Antibody Fv design against a LysR-type helix-turn-helix protein

Target, an HTH lysR-type domain-containing protein from Alphaproteobacteria: MLLMKRPIDWDDQRAFLAVLEEGSLSAAARRMGVAQPTMRARIEALERALDTTLFTRSVRGLVPTEQARALGDAARAMARASEAFVRSIGPAG

Starting Fv: VH: EVQLVQSGGGLVQPGRSLRLSCTASGFTFSDSAISWVRQAPGKGLEWVGFIRNKDDSYTTEYAASVKGRFTISRDDSKSIAYLQMNSLKTEDTAVYYCTRGTYFDPYWGQGTLVTVSS VL: DVVMTQSPLSLPVTPGEPASISCRSSQSLLHSNGNTMLDWYLQKPGQSPQLLIYLASERASGVPDRFSGSGSGTDFTLKISRVEAEDVGVYYCMQSLPGYTATFGPGTKVDIK

The two are predicted to dock like this:
């Protein structure tokens, strides 16, 4: 059986983390230097690729789903592990 | 430094109107929803309503106790949120707070006293 | 409206000892987004409220680890492992379920014995 994978690129991941950390599309867009519709499109593309909802609205603004919070934790953990890996193969000496 | 500076309170008679202002600085105002919360003297907190930013087309929601009498608006170019209070009742007497509406890091104004009394 | 209650309404404490505050909701605060939509605030004397705990158990930035939130469904607890003099004030729980008007509990006044 052939699985259809939707590519997730670095810009999508960066867009997701910006929204997660800023709590709004407009703030994330400004942080990333893109228009807000571009930010929204990247989040929607990521949601389609993962087949899950990442954010909901509440009286307190944009709230990440539990899956989004876990994804954010995993992405940060992977980034820290990547940095540790590079550091472990750094200067001999 | 994030600041929400409030103004416009005072003493008014029942049935009259008052407009409160909440002026923001130290952050990009247009990025945030703004909520209003009130606290009657010696009592607890009561959510009044909020206005979303342009991400959500500036939609508003209100507590049942004020719906139809209060209107929340904003002017992003001036970084000001407004609470228009019409048909005021004595039970509307409270300190009114505006607050920046992120779910993990809200910031609160200093509060403005409104007294509704004959 | 979702009704929130708190127990006790007044809580005298001794510095260095633990304290516990209960909050109950008239319906489950677990939303289909997977989160429990309950927050805790502290209002210190003469100050605006400050967020302590969001999503039932997450500490807000800068909040000491002596504060913890727990619970699910309709029953929630805020714990202070060792009360300090600066912890006096009124503690409120709040629900923010999407699609509902946000509501606060009546508050628990924490004060030094």
């Amino acid at each position: 059986m052939l699985l259809m994978k939707r590519p997730i690129d670095w810009d999508d991941q960066r867009a997701f983390l910006a929204v997660l950390e800023e709590g709004s599309l407009s703030a994330a867009a400004r942080r990333m230097g893109v228009a807000q519709p571009t930010m929204r499109a990247r989040i929607e593309a990521l949601e389609r690729a993962l087949d899950t909802t990442l954010f909901t609205r509440s009286v307190r603004g944009l709230v990440p789903t539990e899956q989004a919070r876990a994804l954010g934790d995993a992405a940060r953990a992977m980034a820290r592990a990547s940095e540790a890996f590079v550091r472990s193969i750094g200067p001999a000496g | 430094e994030v600041q929400l500076v409030q103004s416009g309170g005072g003493l008014v008679q029942p049935g009259r109107s008052l407009r409160l202002s909440c002026t923001a600085s130290g952050f990009t105002f247009s990025d945030s929803a703004i909520s209003w919360v009130r606290q009657a003297p010696g009592k607890g907190l009561e959510w009044v309503g909020f206005i979303r930013n342009k991400d959500d087309s500036y939609t508003t929601e209100y507590a049942a106790s004020v719906k139809g009498r209060f209107t929340i608006s904003r002017d992003d170019s001036k970084s000001i949120a407004y609470l228009q209070m019409n048909s005021l009742k004595t039970e509307d007497t409270a300190v009114y707070y505006c607050t920046r509406g992120t779910y993990f890091d809200p910031y609160w104004g200093q509060g403005t006293l409104v007294t509704v009394s004959s | 409206d979702v009704v929130m209650t708190q127990s006790p309404l007044s809580l005298p404490v001794t510095p260095g000892e633990p304290a516990s505050i209960s909050c109950r909701s008239s319906q489950s605060l677990l939303h289909s987004n997977g989160n429990t939509m309950l927050d805790w605030y502290l209002q210190k004397p003469g100050q605006s409220p400050q967020l302590l705990i969001y999503l039932a158990s997450e500490r807000a930035s800068g909040v000491p680890d002596r504060f913890s939130g727990s619970g699910s469904g309709t029953d929630f607890t805020l714990k202070i492992s060792r009360v300090e003099a600066e912890d006096v004030g009124v503690y409120y729980c709040m629900q923010s379920l999407p699609g509902y008007t946000a509501t606060f509990g009546p508050g628990t006044k924490v004060d030094i014995k």

The site ran from Leu20 to Arg69 of the target and took in helices, loops and short strands. It was rich in arginine, with Arg30, Arg40, Arg57, Arg60 and Arg69 all touching the starting antibody. The heavy chain (HC) met the stretch from Ser24 to Arg40, the light chain (LC) met Thr65, Glu66 and Arg69, and both touched the segment around Arg60. Antibody residues are marked HC or LC and numbered sequentially along each chain, and unmarked residues belong to the target. Every structure and binding effect here was predicted by computer, not measured.

Round 1 changed HC phenylalanine 50 to tryptophan, HC aspartate 56 to arginine, LC asparagine 35 to proline and LC leucine 55 to isoleucine. HC Phe50 had rested on Val59, HC Asp56 had paired with Arg57, and both LC residues had touched Arg69. The variant was a far poorer predicted binder than the start, and no reliable complex emerged. Placing arginine opposite Arg57 and losing the asparagine's hydrogen bonds were both plausible causes.

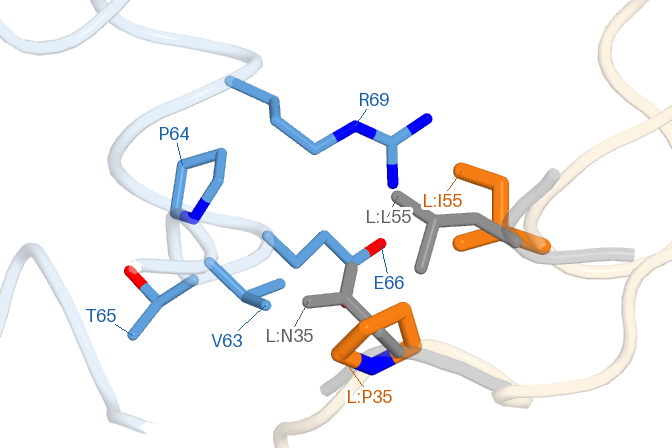
LC asparagine 35 to proline and LC leucine 55 to isoleucine, overlaid on the earlier pose near Pro64 and Arg69, with old side chains gray, new ones orange and target residues blue. The close-ups each come from a single predicted structure, whose polar contacts are dashed; the text counts only contacts that most of the models share.

Round 2 changed only LC leucine 55 to tryptophan, at a position that lay against Arg69. Predicted affinity fell. The indole reached Val63 and Pro64 as well as Arg69, while the nearby salt bridge from LC Glu58 to Arg69 disappeared. The large ring may have crowded this corner despite touching more of it.

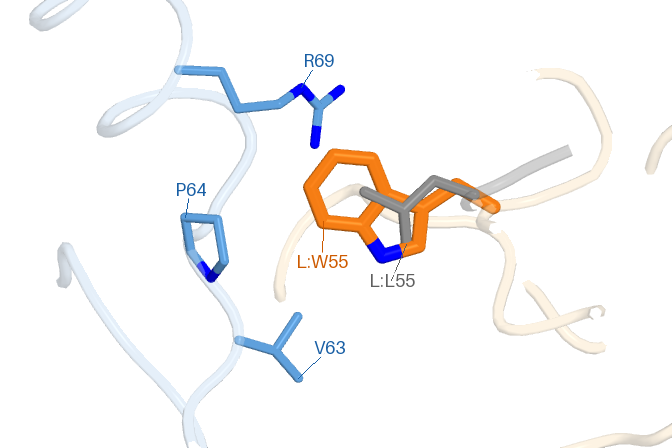
LC leucine 55 to tryptophan, with Val63, Pro64 and Arg69.

Round 3 combined HC threonine 28 to valine, HC aspartate 56 to tyrosine, LC leucine 55 to isoleucine and LC proline 98 to leucine. The threonine had grazed Arg30, the leucine had touched Arg69, and the aspartate and proline had flanked Arg57. The predicted effect was strongly negative, leaving no dependable pose. As in round 1, the salt bridge to Arg57 was removed, but neither round tested that loss alone.

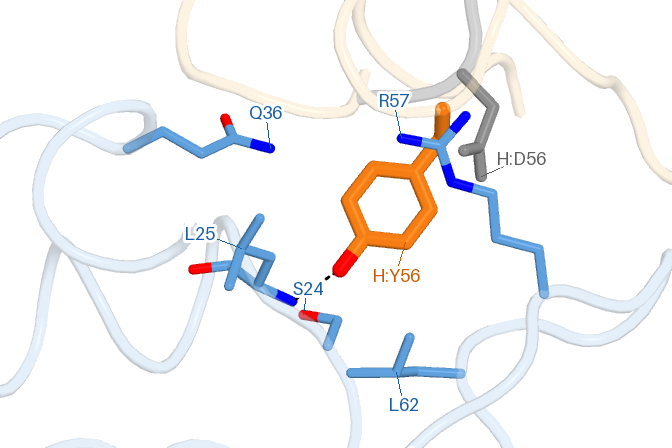
HC aspartate 56 to tyrosine, with Leu25, Gln36, Arg57 and Leu62.

In round 4 the edits were HC glycine 101 to methionine, HC phenylalanine 104 to tryptophan, LC histidine 31 to threonine and LC asparagine 33 to aspartate. The HC pair had only brushed the target near Arg60, the histidine had no steady partner, and the asparagine had hydrogen-bonded to Thr56 and Glu66. This set was inferior by the score. HC Trp104 gained packing and a backbone contact at Leu20, but LC Asp33 kept neither hydrogen bond, and HC Asp55 and HC Tyr103 each lost one. Those losses may have outweighed the gain.

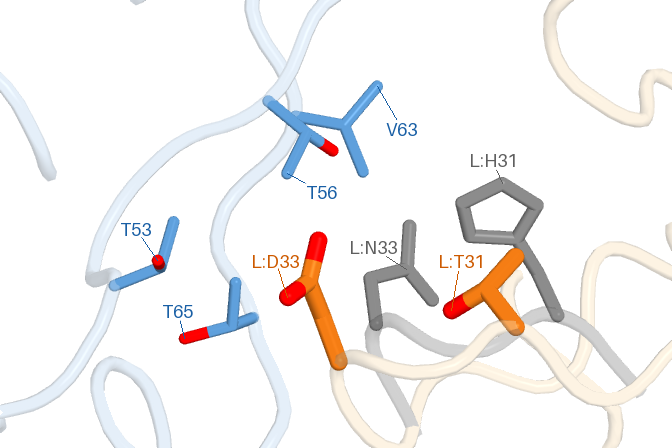
LC asparagine 33 to aspartate and LC histidine 31 to threonine, with Thr53, Thr56, Val63 and Thr65.

Round 5 tried HC phenylalanine 104 to tyrosine, where the ring had skimmed Leu20 through Gly23 and Arg60. The edit was predicted to be harmless, with no real gain, and was not kept. Tyrosine only grazed Glu21 and Arg60, so its hydroxyl apparently added little. The LC Glu58 salt bridge vanished here too, which suggested that its loss alone did not explain round 2.

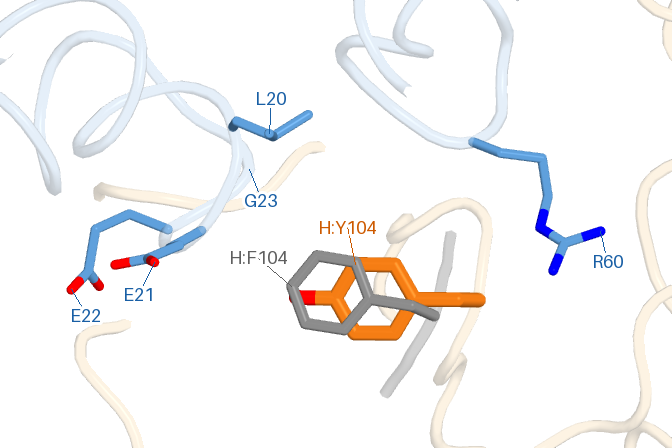
HC phenylalanine 104 to tyrosine, with Leu20, Glu21, Glu22, Gly23 and Arg60.

Round 6 made one edit, LC serine 96 to arginine. The serine had been in faint contact with Ser58, Val59 and Arg60. Predicted affinity dropped sharply, and the antibody could not be placed with confidence. A long, positive side chain probably had little room beside Arg60 and would have been repelled by it.

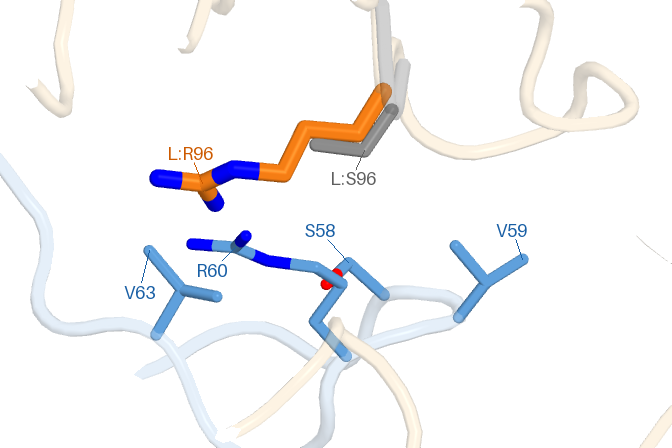
LC serine 96 to arginine, overlaid on the earlier pose near Ser58, Val59 and Arg60.

Round 7 changed HC serine 32 to phenylalanine, at a CDR-H1 position with no steady target contact. The result was a better predicted binder and became the current lead. The ring settled against Ser24, probably filling space that serine was too short to reach, and no existing contact was lost.

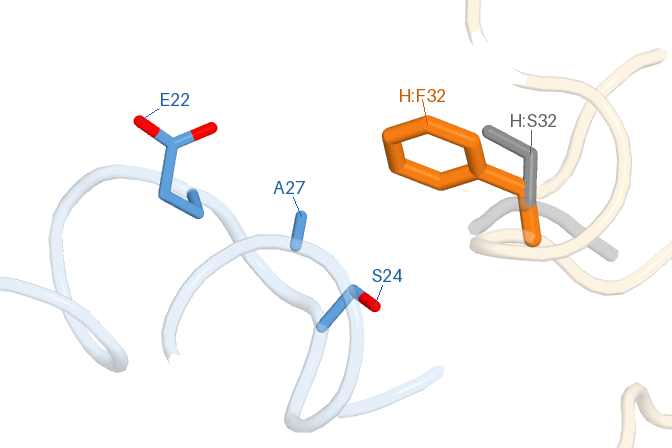
HC serine 32 to phenylalanine, with Glu22, Ser24 and Ala27.

Round 8 brought together HC aspartate 55 to glycine, LC glycine 34 to valine, LC asparagine 35 to glycine and LC serine 96 to glutamine. The aspartate had hydrogen-bonded to Leu25, Ser26, Gln36 and Arg40, and the asparagine to Pro64 and Arg69. The glycine had grazed Glu66, and the serine had lain against Arg60. The combination was predicted to be very harmful and gave no trustworthy structure. Stripping polar side chains from two separate patches was a likely cause.

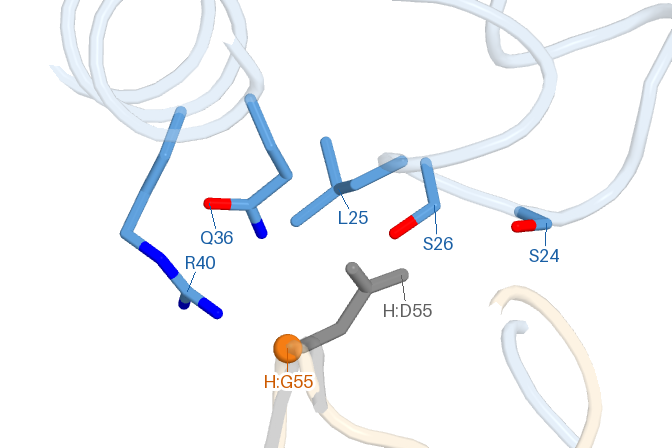
HC aspartate 55 to glycine, overlaid on the earlier pose near Leu25, Ser26, Gln36 and Arg40.

Round 9 changed HC phenylalanine 32 to asparagine, HC phenylalanine 50 to tryptophan, HC aspartate 55 to valine and LC glycine 34 to arginine. The rings had covered Ser24 and Val59, the aspartate had held its hydrogen-bond network, and the glycine had sat near Glu66. The variant was far inferior to the current lead by the score, and its pose was unresolved. Valine could not have supplied the aspartate's side-chain bonds, though the other edits may also have contributed.

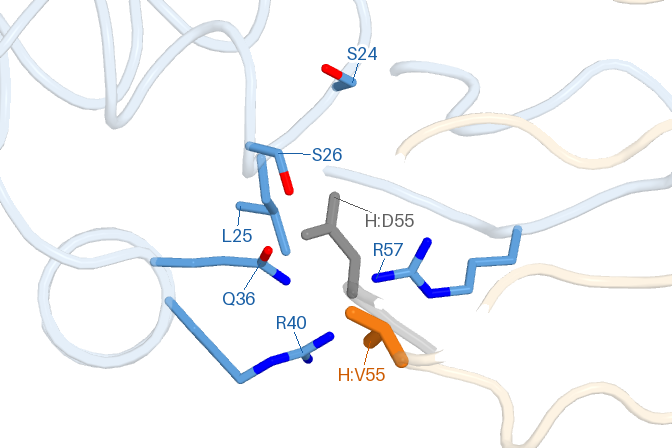
HC aspartate 55 to valine, with Leu25, Ser26, Gln36 and Arg40.

Round 10 tested HC threonine 28 to isoleucine, where the threonine now leaned on Arg30. Predicted affinity was essentially unchanged, and the current lead stayed. Isoleucine made the same contact, and LC Pro98 regained packing on Arg57. The threonine hydroxyl seemed dispensable.

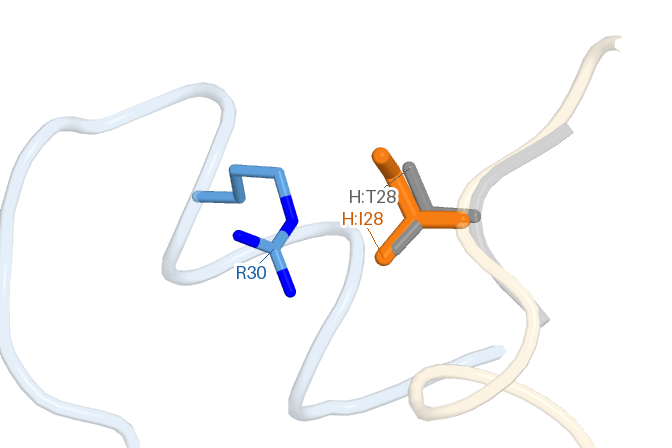
HC threonine 28 to isoleucine, with Arg30.

Round 11 changed HC aspartate 55 to threonine by itself. The aspartate had bonded to the backbone of Leu25 and Ser26, as well as to Gln36 and Arg40. The predicted effect was large and negative. Threonine still touched Leu25 and bonded to Gln36, but the other hydrogen bonds were gone, and a new one from HC Asp31 to Ser26 did not compensate. Leu25 and Ser26 begin a helix, where exposed backbone NH groups favor a carboxylate, and threonine probably could not cap them in the same way.

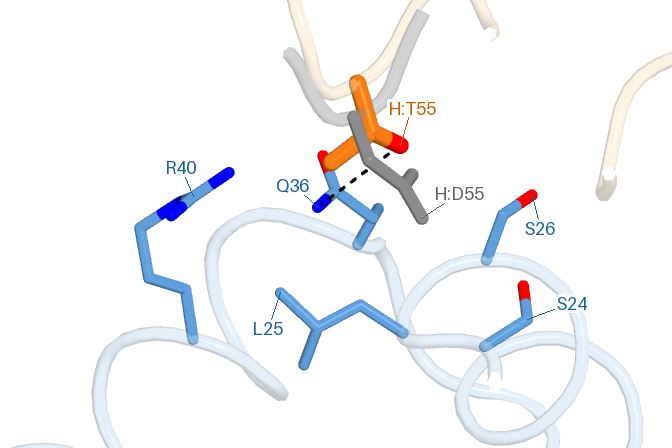
HC aspartate 55 to threonine, with Leu25, Ser26, Gln36 and Arg40.

The edits in round 12 were HC threonine 28 to leucine, HC aspartate 31 to phenylalanine, HC glycine 101 to phenylalanine and LC leucine 55 to arginine. The threonine had touched Arg30 and the aspartate had formed a salt bridge with it. The glycine had brushed Arg60 and Gly61, and the leucine had rested on Arg69. Predicted affinity fell steeply, with no credible complex. Losing the acid at Arg30 or adding positive charge at Arg69 could each have been responsible.

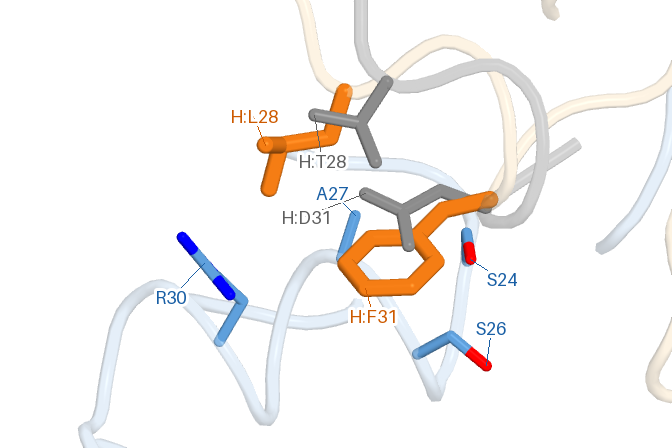
HC aspartate 31 to phenylalanine and HC threonine 28 to leucine, with Ser24, Ser26, Ala27 and Arg30.

Round 13 changed LC aspartate 39 to glycine, at the residue that formed a salt bridge with Arg60. This made a much poorer predicted binder, for which no firm pose was found. Arg60 reached in among residues of both chains, and enclosing its charge without a counter-charge was probably costly.

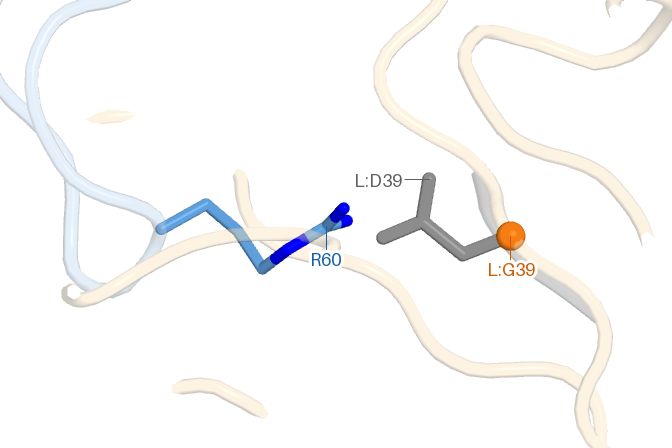
LC aspartate 39 to glycine, overlaid on the earlier pose near Arg60.

Round 14 tried HC threonine 102 to arginine, in CDR-H3, where the threonine had only skimmed Arg60. The edit was predicted to be helpful and was carried into the current lead. The arginine formed a salt bridge with Glu22 and a hydrogen bond to its backbone, while its own main chain bonded to that of Arg60. Positive charge likely suited this position because it could reach an acidic patch.

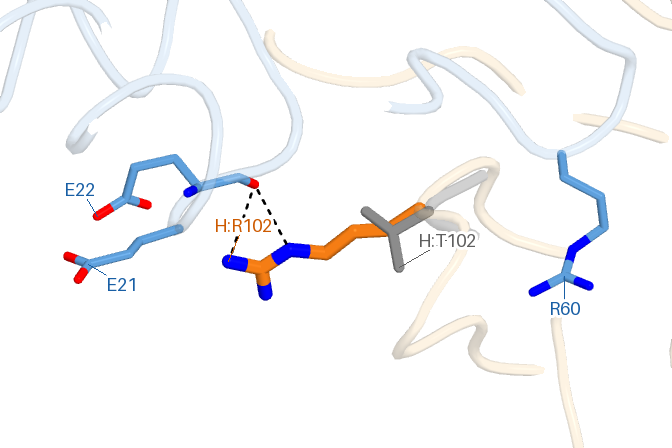
HC threonine 102 to arginine, with Glu21, Glu22 and Arg60.

Round 15 combined HC threonine 28 to arginine, HC aspartate 31 to glutamate, HC aspartate 55 to glutamine and LC asparagine 35 to tyrosine. The first two had contacted Arg30, the third had capped the helix at Leu25, and the fourth had bonded to Pro64 and Arg69. The predicted effect was severely negative, and the binding geometry was left uncertain. Three short polar side chains had been lengthened and an arginine placed near Arg30, so no single cause could be named.

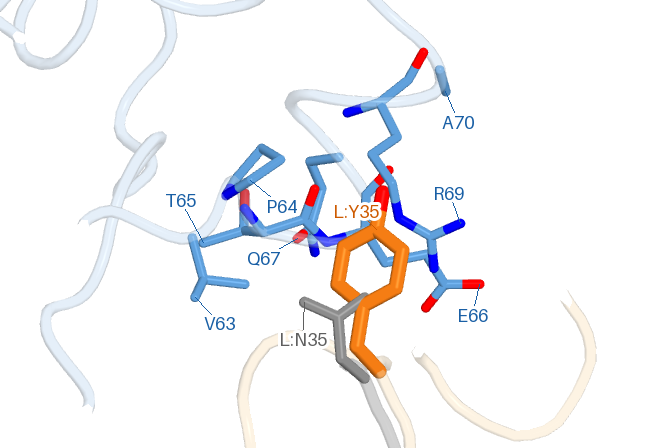
LC asparagine 35 to tyrosine, overlaid on the earlier pose near Pro64, Thr65, Glu66 and Arg69.

Round 16 changed HC alanine 33 to glycine, HC glycine 101 to methionine, HC tyrosine 103 to tryptophan and LC asparagine 33 to glutamine. The alanine had no steady contact, and the glycine had grazed Val59 through Gly61. The tyrosine had touched Arg60, Val63 and Pro64, and the asparagine had bonded to Thr56 and Glu66. The variant was superior by the score, and all four edits entered the current lead.

HC Gly33 still made no steady contact, but HC Met101 packed against Val59 and Gly61, and HC Trp103 reached Leu62 while keeping its backbone bonds to Arg60. LC Gln33 gave up its hydrogen bonds and added packing on Thr53. Elsewhere, HC Phe104 met Glu21, and LC Asn35 gained contacts with Thr65 and Glu66. Fuller coverage of the Val59 to Pro64 segment may explain the gain, but no edit was isolated, and the same methionine had been part of the inferior set in round 4.

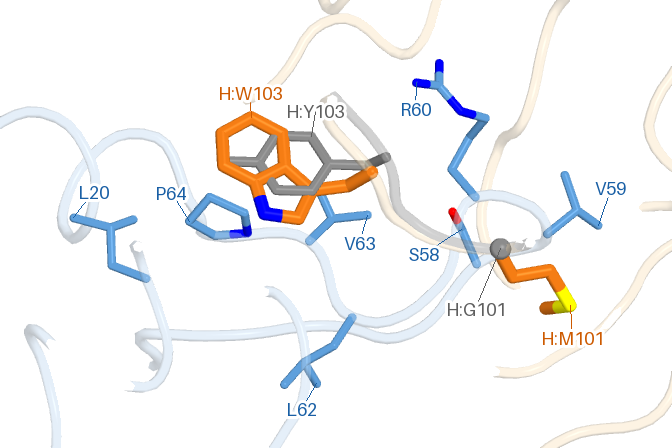
HC tyrosine 103 to tryptophan and HC glycine 101 to methionine, with Val59, Arg60, Leu62, Val63 and Pro64.

Round 17 applied LC serine 96 to arginine to the new lead, in which the serine lightly touched Ser58 through Arg60. It was predicted to be very harmful. This time a pose was obtained, with the arginine hydrogen-bonded to Ser58 but pressed against Arg60, which HC Met101 now also touched. The close like charges supported repulsion as the reason here and in round 6.

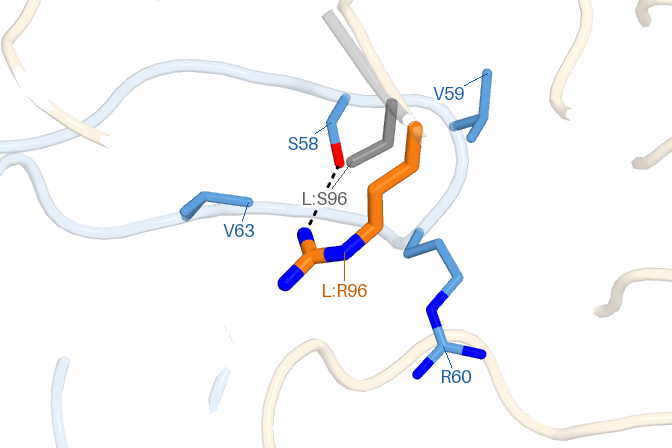
LC serine 96 to arginine, with Ser58, Val59, Arg60 and Val63.

Round 18 changed HC threonine 28 to asparagine, HC aspartate 55 to asparagine, HC phenylalanine 104 to isoleucine and LC leucine 55 to alanine. The old residues had contacted Arg30, the helix start at Leu25, Glu21 and Arg69, respectively. Predicted affinity declined. HC Asn28 still touched Arg30, and HC Asn55 bonded to Gln36 and Arg40 but let go of Leu25 and Ser26. The two smaller hydrophobic residues hardly reached their partners, LC contacts with Thr65 and Glu66 thinned, and HC Arg52 came close to Arg57. The lost helix cap echoed round 11, though it was only one possible cause.

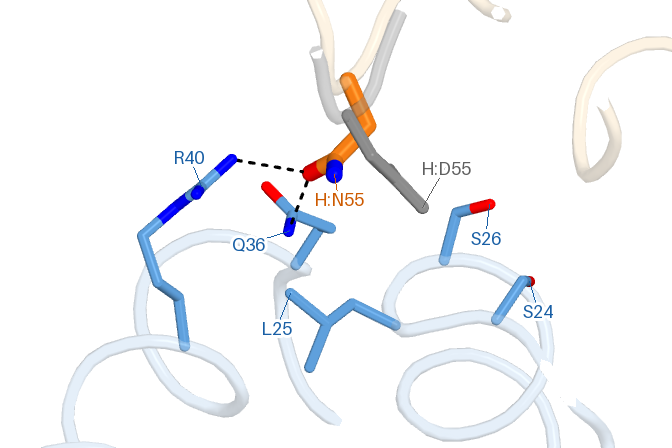
HC aspartate 55 to asparagine, with Leu25, Ser26, Gln36 and Arg40.

The best design overall came from round 16 and was a far better predicted binder than the start, with a confidently modelled interface. It carried HC Phe32, HC Gly33, HC Met101, HC Arg102, HC Trp103 and LC Gln33. In its final model, HC Arg102 kept the bond to the Glu22 backbone but not the salt bridge.

Final Fv: VH: EVQLVQSGGGLVQPGRSLRLSCTASGFTFSDFGISWVRQAPGKGLEWVGFIRNKDDSYTTEYAASVKGRFTISRDDSKSIAYLQMNSLKTEDTAVYYCTRMRWFDPYWGQGTLVTVSS VL: DVVMTQSPLSLPVTPGEPASISCRSSQSLLHSQGNTMLDWYLQKPGQSPQLLIYLASERASGVPDRFSGSGSGTDFTLKISRVEAEDVGVYYCMQSLPGYTATFGPGTKVDIK

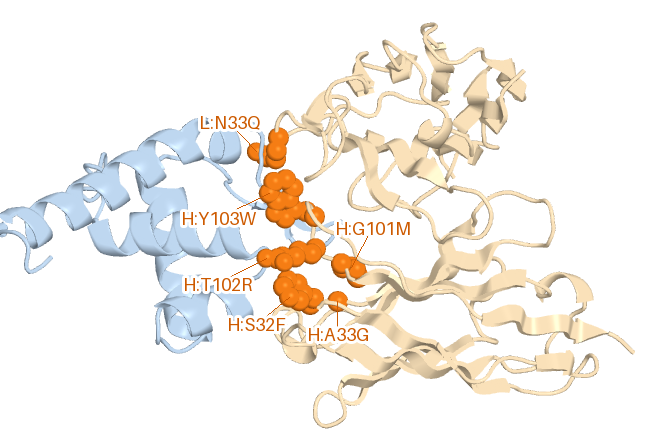
The whole final complex, with the target pale blue, the antibody pale orange and side chains that differ from the start as orange spheres.

Overall, the predictions favored two aspartates most clearly: HC Asp55 at the Leu25 and Ser26 backbone, and LC Asp39 opposite Arg60. They were also consistent with keeping HC Asp31 at Arg30, HC Asp56 at Arg57 and LC Asn35 at Pro64 and Arg69, although these were only ever changed alongside other residues. They favored an aromatic ring at HC 32 against Ser24, arginine at HC 102 toward Glu22 and, as part of a group, methionine at HC 101 and tryptophan at HC 103 over Val59 to Pro64. HC 28 and HC 104 tolerated modest substitutions. The changes to avoid, by the predictions, were removing either key aspartate, putting tryptophan at LC 55, and placing positive charge beside the target's arginines, above all at LC 96.